Designing a nanobody against an actinomycete polyketide cyclase

Target, a polyketide cyclase / dehydrase and lipid transport protein from Actinomycetes, or possibly one domain of it: MTALDLADDTFVVAPPKVLAKRLGEQAFWRKCWPQVSLDSYQDRGLEGRRWYVNGEVTGSAELWLEPYGDGTVVHLFLRADPAPDKAKPRTVDKLRKRYTIALKDAVVGLKLELEAGRPPGVGRKG

Starting nanobody: QVQLVESGGGLVQAGGSLRLSCAASGSTVSDYSFGWYRQAPGKERELVAAILRYKPKRYYADSVKGRFTISRDNAKNTVYLQMNSLKPEDTAVYYCAAVDYETLEFYWGQGTQVTVSS

Modelled complex:
């Protein structure tokens, strides 16, 4: 089990093809996790994508896009380890929190951008 | 459930300034990300500015960069949009929206009209 083993599941009212394009862009990941690079090794189209992750932590990331109702559940995973000299429990806890928070913020940013077309005063059910 | 009330809209001459307020109740603004949106007649609603819960960097649409500033005041439980150097093209109804990180639901205000005359 890697030191960082995190997942984020976020519903976005947008079709999978829009999300696959946005989450495939290097610019998104440079803003989300500036301390690593993501190198795509498998493009699954509308189903998602897999990357090797290198930098402050080393491992893999995965996107799985699940069509659901009028949108998509965006599943994002990071499984990675810091260098051995940075693998102490308190350092790992700080890294895990920073990567988790950054990922959630980045996907909520997509929600703000992509769900702008909803009518005023209409809440999402359920 | 957070409730949002926009205020501060009105009629202003081109080149002027307005500050929109988005007062929150029922929850604290520090628990949400916020977006200011605008919709002109016959146009789709667009994101103008956003402030994320954790990330310090703000988002601005290209059309408003350098003129508009989004901010959050936790003591007043309010999110602001400072609009400077207003242009007639900024005329729209402006809406505040919050996204709950736990439920991922959007909460919308009722909107405030901004009209910029030449």
């Amino acid at each position: 089990m890697t030191a960082l083993d995190l997942a984020d599941d976020t519903f976005v009212v947008a079709p999978p093809k829009v999300l696959a394009k946005r989450l495939g862009e290097q610019a998104f990941w440079r803003k989300c996790w500036p301390q690593v690079s993501l190198d795509s090794y498998q493009d699954r189209g509308l189903e998602g994508r897999r990357w090797y992750v290198n930098g402050e932590v080393t491992g893999s990331a995965e996107l799985w896009l699940e069509p659901y109702g009028d949108g998509t559940v965006v599943h994002l995973f990071l499984r990675a380890d810091p260098a051995p000299d940075k693998a102490k429990p308190r350092t790992v806890d700080k890294l895990r929190k920073r990567y988790t928070i950054a990922l959630k913020d980045a996907v909520v940013g997509l929600k703000l951008e992509l769900e702008a077309g909803r009518p005023p005063g209409v809440g999402r059910k359920g | 459930q957070v409730q949002l009330v926009e205020s501060g809209g009105g009629l202003v001459q081109a080149g002027g300034s307005l500050r929109l307020s988005c007062a929150a109740s029922g929850s604290t603004v520090s628990d949400y990300s916020f977006g200011w949106y605008r919709q002109a007649p016959g146009k789709e609603r667009e994101l103008v500015a956003a402030i994320l819960r954790y990330k310090p960097k703000r988002y601005y649409a290209d059309s408003v960069k350098g003129r508009f500033t989004i901010s959050r005041d936790n003591a007043k439980n309010t999110v602001y949009l400072q609009m400077n150097s207003l242009k007639p093209e900024d005329t729209a109804v402006y809406y505040c929206a919050a996204v709950d990180y736990e439920t991922l639901e959007f909460y919308w205000g009722q909107g405030t009209q901004v009209t910029v005359s030449s």

The site is a largely helical surface running from the target's Ile101 to Gly117, together with its Lys31. It mixes nonpolar residues such as Val108 and Leu112 with charged ones such as Asp105 and Lys111. Numbering is sequential along each chain, with no antibody scheme applied.

All structures and binding effects here are computed predictions, and none is an experimental finding. Each round makes replacements in the working design, meaning the best nanobody so far.

Q: In CDR3, Leu104 rests on the target's Thr10 and Lys111, and Phe106 on its Lys111, Leu112 and Glu115. Do L104Y and F106N make a better or a worse binder?

A: A far worse one, by prediction. The tyrosine hydrogen-bonds to the target's Lys104 and Lys111, and the asparagine to its Glu115, but position 106 leaves target Leu112. The polar gains probably cannot repay the lost aromatic packing.

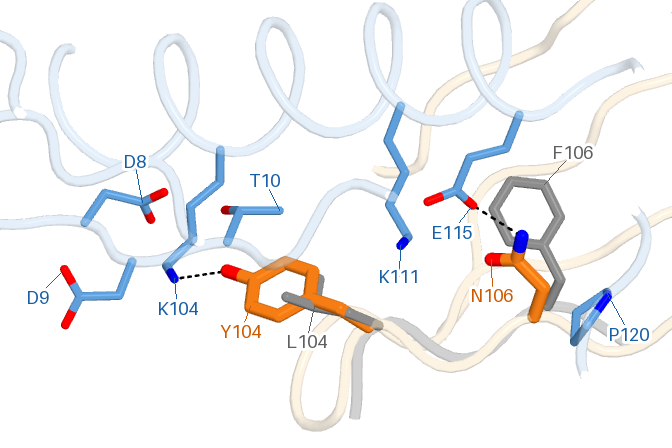
L104Y and F106N near target Thr10, Lys104, Lys111 and Glu115, with old side chains gray, new ones orange and target residues blue. These views use one predicted model apiece and draw its polar contacts as dashes; the text follows the consensus of the predictions, so the two can differ.

Q: In CDR1, Ser33 grazes the target's Asp105, Val108 and Leu112, and Phe34 grazes that same leucine. Are S33R and F34L predicted to improve on the working design?

A: No, they are a large step backward, with no reliable placement on the target. Arginine may be too bulky here, or the leucine may disturb the nanobody's core.

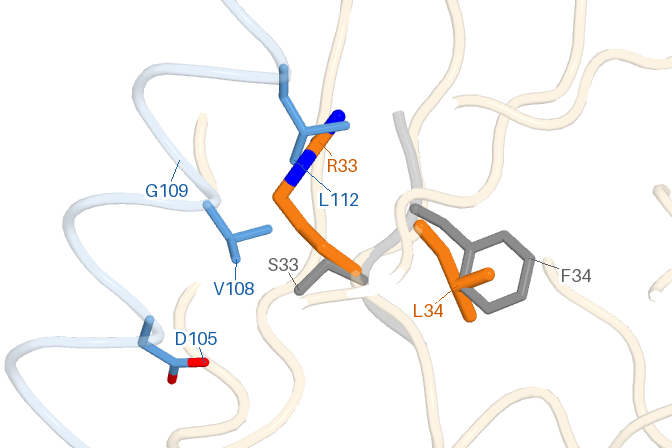
S33R and F34L overlaid on the earlier pose, with target Asp105, Val108 and Leu112.

Q: In CDR3, Tyr101 lies against the target's Lys104, Asp105 and Val108 and hydrogen-bonds to the aspartate, while Thr103 makes no lasting contact. How do Y101H and T103Y affect complex formation?

A: It is predicted to stay about the same, and neither is kept. Histidine preserves the packing without the hydrogen bond, and the new Tyr103 stays off the target. The ring may matter more than the hydroxyl.

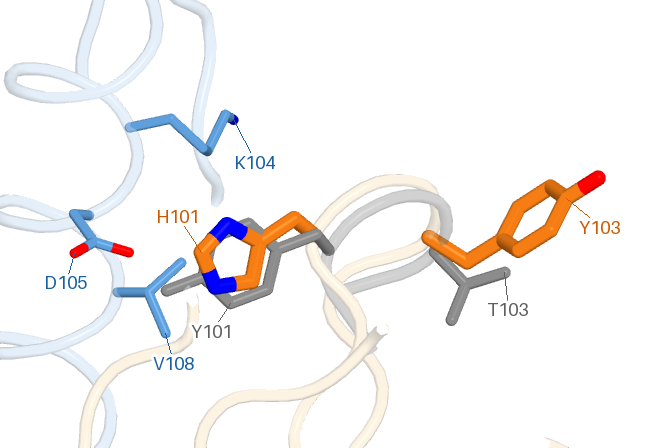
Y101H and T103Y with target Lys104, Asp105 and Val108.

Q: In CDR2, Leu52 leans on the target's Asp105, and Pro56 has no stable contact. Is the binder better or worse with L52M and P56G?

A: Better, the prediction says, and both enter the working design. Met52 extends to the target's Val108, Gly109 and Leu112, suggesting that a long, flexible side chain fits where glycine leaves room on the helix. Gly56 makes no steady contact but could help by relaxing the loop.

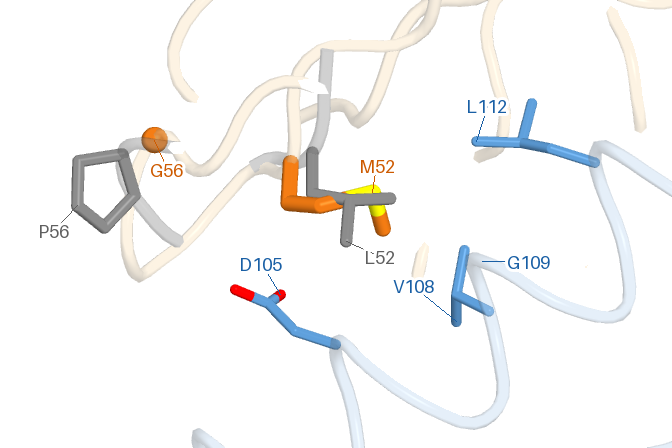
L52M and P56G with target Asp105, Val108, Gly109 and Leu112.

Q: Gly35 in CDR1 just reaches the target's Leu112. Tyr54 in CDR2 covers target Ile101 and Asp105, bonding to the latter through its own backbone. Would G35R with Y54T be an improvement?

A: No, the predicted setback is large, and no convincing complex emerges. Arginine may crowd the target's leucine, while threonine offers much less packing surface than tyrosine.

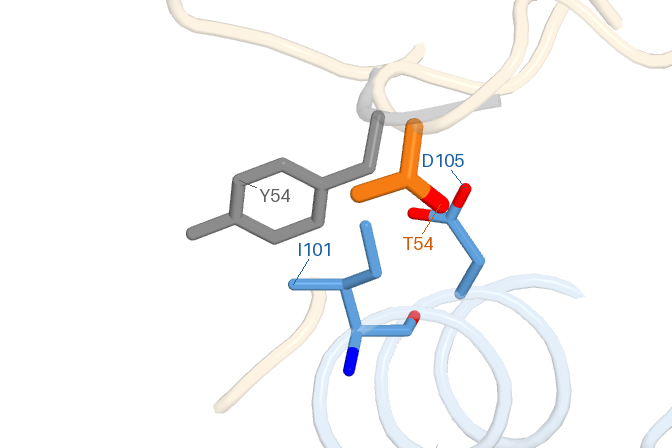
Y54T overlaid on the earlier pose, with target Ile101 and Asp105.

Q: In CDR2, Ala50 brushes the target's Leu112 and Tyr59 brushes its Lys31. What do A50D and Y59V do to complex formation?

A: It is predicted to be strongly disfavored, leaving the binding position uncertain. Burying a charge beside the target's leucine is a plausible cost, though losing the tyrosine may also matter.

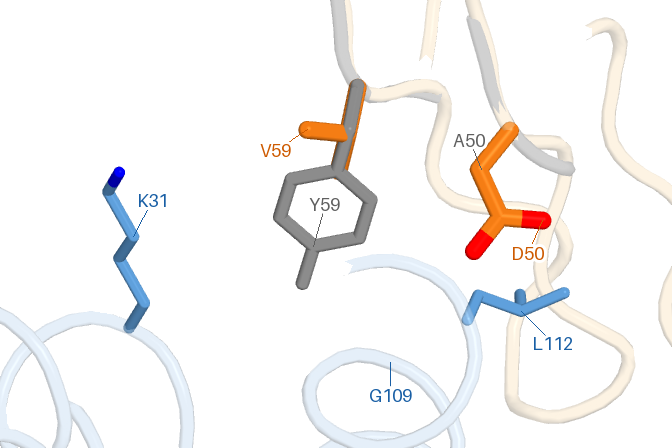
A50D and Y59V overlaid on the earlier pose, with target Lys31, Gly109 and Leu112.

Q: The nanobody's Ser33 and Ala50 both lightly touch the target's Leu112, the serine also skimming Asp105 and Val108. Do S33K and A50I give a better or a worse binder?

A: A much worse one in the model, with no dependable pose. Every enlargement tried at these positions accompanies such a result, hinting that space is tight, although none is tested alone.

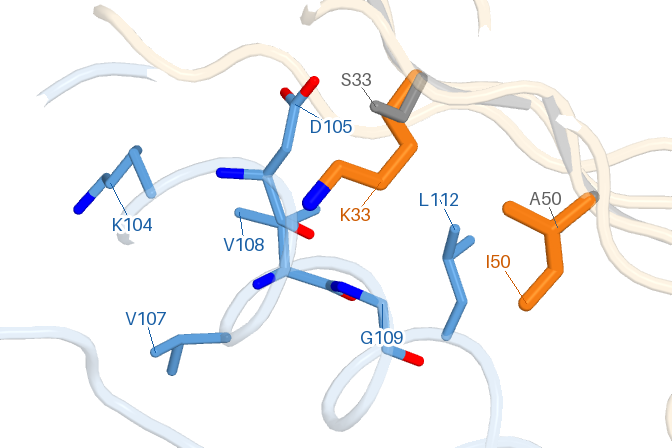
S33K and A50I overlaid on the earlier pose, with target Asp105, Val108, Gly109 and Leu112.

Q: The nanobody's Phe34 is at the fringe of target Leu112, and its Tyr54 lies on target Ile101 and Asp105. Are F34M and Y54K expected to beat the working design?

A: No, they are a predicted step backward. Met34 remains marginal, and Lys54 loses steady contact. The nanobody's Arg53 gains a salt bridge to target Asp105, but its Lys55 loses a backbone hydrogen bond there. The charge pair apparently cannot replace the loop's close fit.

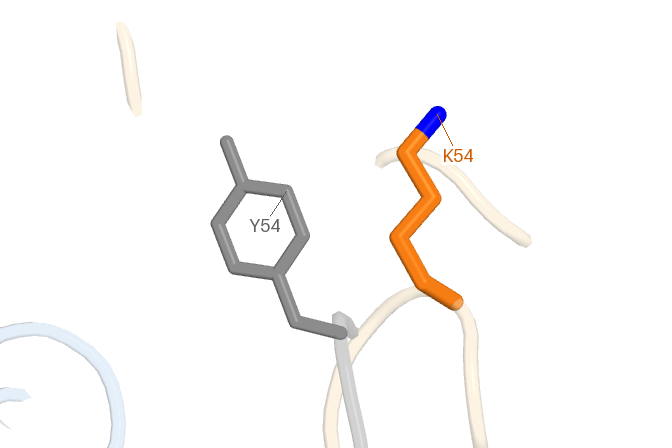
Y54K with the old binder overlaid on the new pose, where no target residue is near enough to draw.

Q: Arg53 in CDR2 only skims the target's Asp105, while the nanobody's Tyr101 hydrogen-bonds to it and contacts target Lys104 and Val108. How does complex formation respond to R53D and Y101F?

A: It is predicted to suffer greatly, and no trustworthy pose results. Since the histidine variant manages without that hydrogen bond, repulsion between the new Asp53 and target Asp105 is the likelier cause.

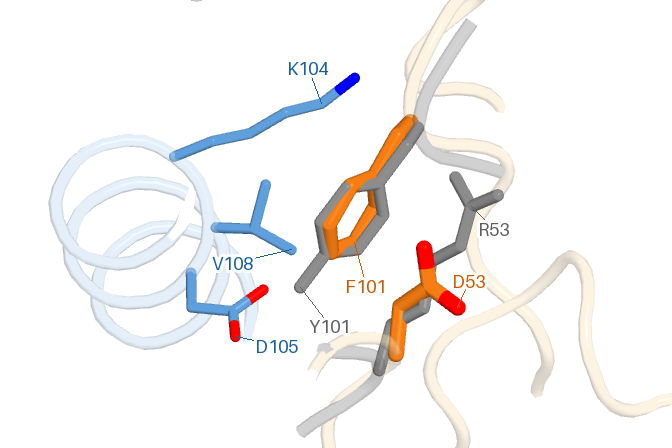
R53D and Y101F with target Lys104, Asp105 and Val108.

Q: The nanobody's Lys55 rests on target Ile101 and makes a backbone hydrogen bond to Asp105. Its Tyr101 meets target Lys104, Asp105 and Val108. Is binding better or worse with K55G and Y101W?

A: Far worse, as modelled. The nanobody shifts, Gly55 disengages, and Trp101 sits on the target's Ile101 and Lys104 instead. New contacts with target Lys31 and Gly117 do not compensate. A larger ring and a looser loop may together unseat the binder.

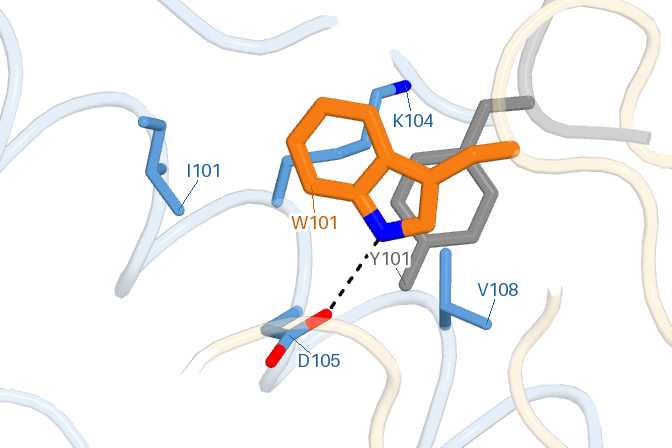
Y101W with target Ile101, Lys104, Asp105 and Val108.

Q: In CDR2, Arg53 is in faint contact with the target's Asp105, and Lys57 with its Lys31. Do R53K and K57Q improve on the working design?

A: Yes, they are a predicted improvement, and both are kept. The contacts remain faint and do not explain the gain. Removing a positive charge near target Lys31 may help.

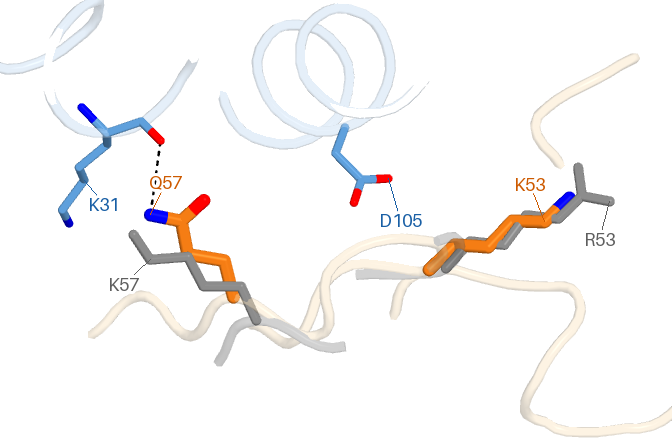
R53K and K57Q with target Lys31 and Asp105.

Q: The nanobody's Lys55 now lies on target Ala102, its backbone bonded to Asp105, and Val99 in CDR3 touches target Val108 and Leu112. What do K55L and V99F mean for complex formation?

A: It is predicted to be favored, so both carry forward. Leu55 adds target Ile101 while keeping the earlier contacts, Phe99 adds target Lys111, and the backbone of the nanobody's Arg58 bonds to target Lys31. Some packing by the nanobody's Met52, Tyr101 and Leu104 is lost, but fuller nonpolar coverage of the helix probably outweighs it.

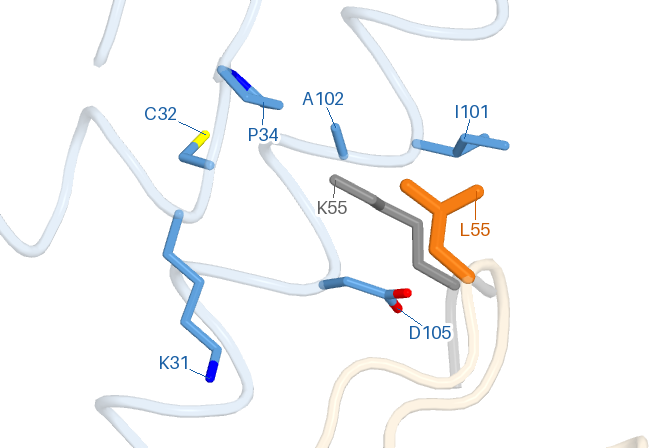
K55L with target Ile101, Ala102 and Asp105.

Q: The nanobody's Tyr54 and Leu55 share target Ile101 and bond to Asp105 through their backbones, with the leucine also on Ala102. Do Y54N and L55K make a better or a worse binder?

A: A far worse one, by prediction. Asn54 keeps its contacts and adds a hydrogen bond to target Asp105, but Lys55 leaves target Ile101, and the nanobody's Gln57 loses a bond to the backbone of target Lys31. Nonpolar surface seems worth more here than an extra polar link.

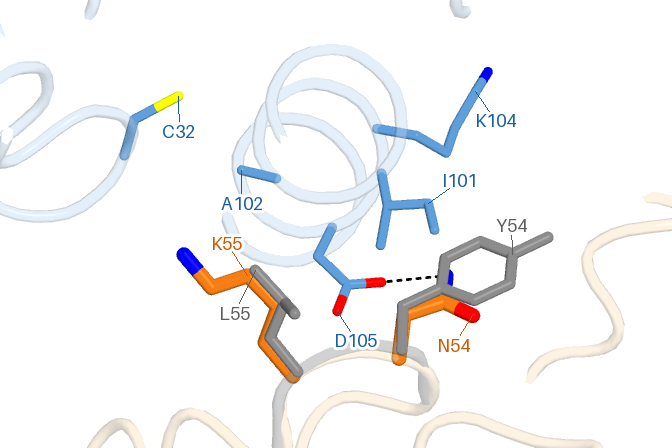
Y54N and L55K with target Ile101, Ala102 and Asp105.

Q: The nanobody's Met52 spans target Asp105, Val108 and Gly109, and its Phe106 sits on target Leu112. Are M52H and F106T predicted to be an improvement?

A: No, they are a large step backward. His52 retains only target Asp105, Thr106 loses steady contact, and the nanobody's Arg58 and Tyr59 let go of target Lys31. Uncovering the nonpolar part of the helix is the probable cost.

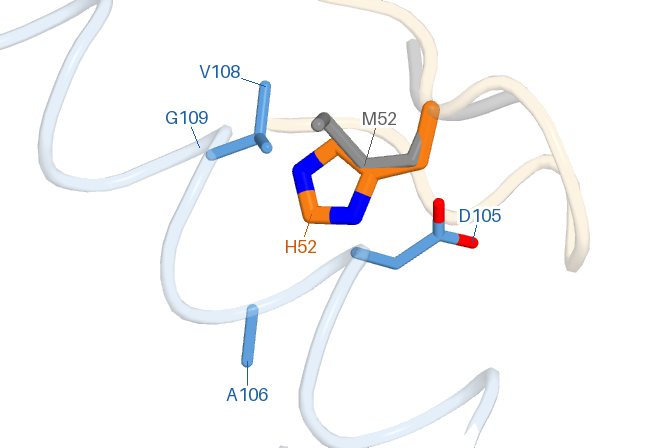
M52H with target Asp105, Val108 and Gly109.

Q: The nanobody's Tyr54 covers target Ile101 and Asp105, while its Gln57 lies against target Lys31 and hydrogen-bonds to that residue's backbone. How do Y54R and Q57M affect complex formation?

A: It is predicted to be heavily disfavored. Arg54 keeps target Ile101 and the backbone bond, but stops packing on Asp105 and forms no salt bridge. Met57 still touches target Lys31, without the hydrogen bond. Both losses may contribute.

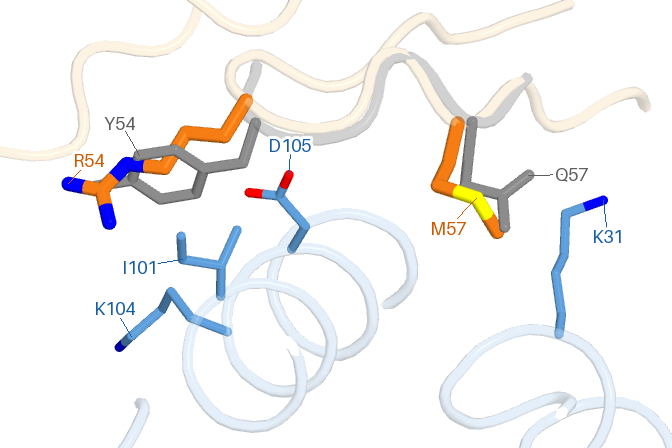
Y54R and Q57M with target Lys31, Ile101 and Asp105.

The best design overall carries L52M, R53K, K55L, P56G, K57Q and V99F. It is predicted to bind far better than the start, with a confidently modelled interface.

Final nanobody: QVQLVESGGGLVQAGGSLRLSCAASGSTVSDYSFGWYRQAPGKERELVAAIMKYLGQRYYADSVKGRFTISRDNAKNTVYLQMNSLKPEDTAVYYCAAFDYETLEFYWGQGTQVTVSS

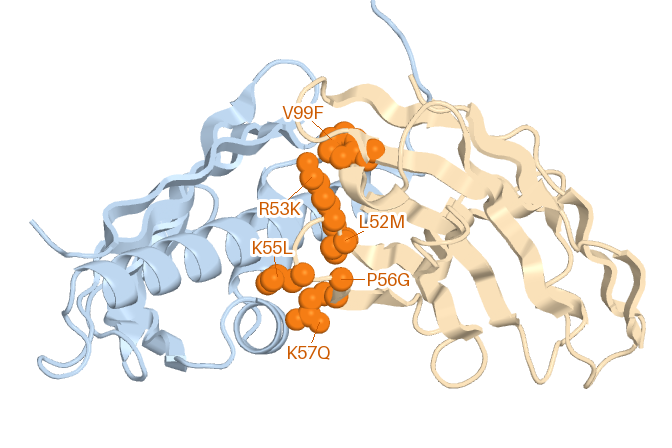
The final complex, with the target pale blue, the nanobody pale orange and side chains that differ from the start as orange spheres.

Because the replacements come in pairs, individual preferences are inferences. The predictions favor nonpolar coverage of the target's helix: nanobody Tyr54 and Leu55 around target Ile101, flexible Met52 over target Val108 and Gly109, and Phe99 and Phe106 on target Leu112. Framework Tyr37 and Leu47, never varied, also meet that leucine. Polar contacts complete the fit, with the CDR2 backbone and a modest ring such as Tyr101 at target Asp105, and neutral Gln57 and the Arg58 backbone at target Lys31.

On the nanobody, the predictions argue against bulk or charge at positions 33, 35 and 50, an acid at 53, glycine at 55 and tryptophan at 101. They also consistently disfavor variants that trade the aromatic rings at 54 or 106 for polar side chains, even when new hydrogen bonds appear.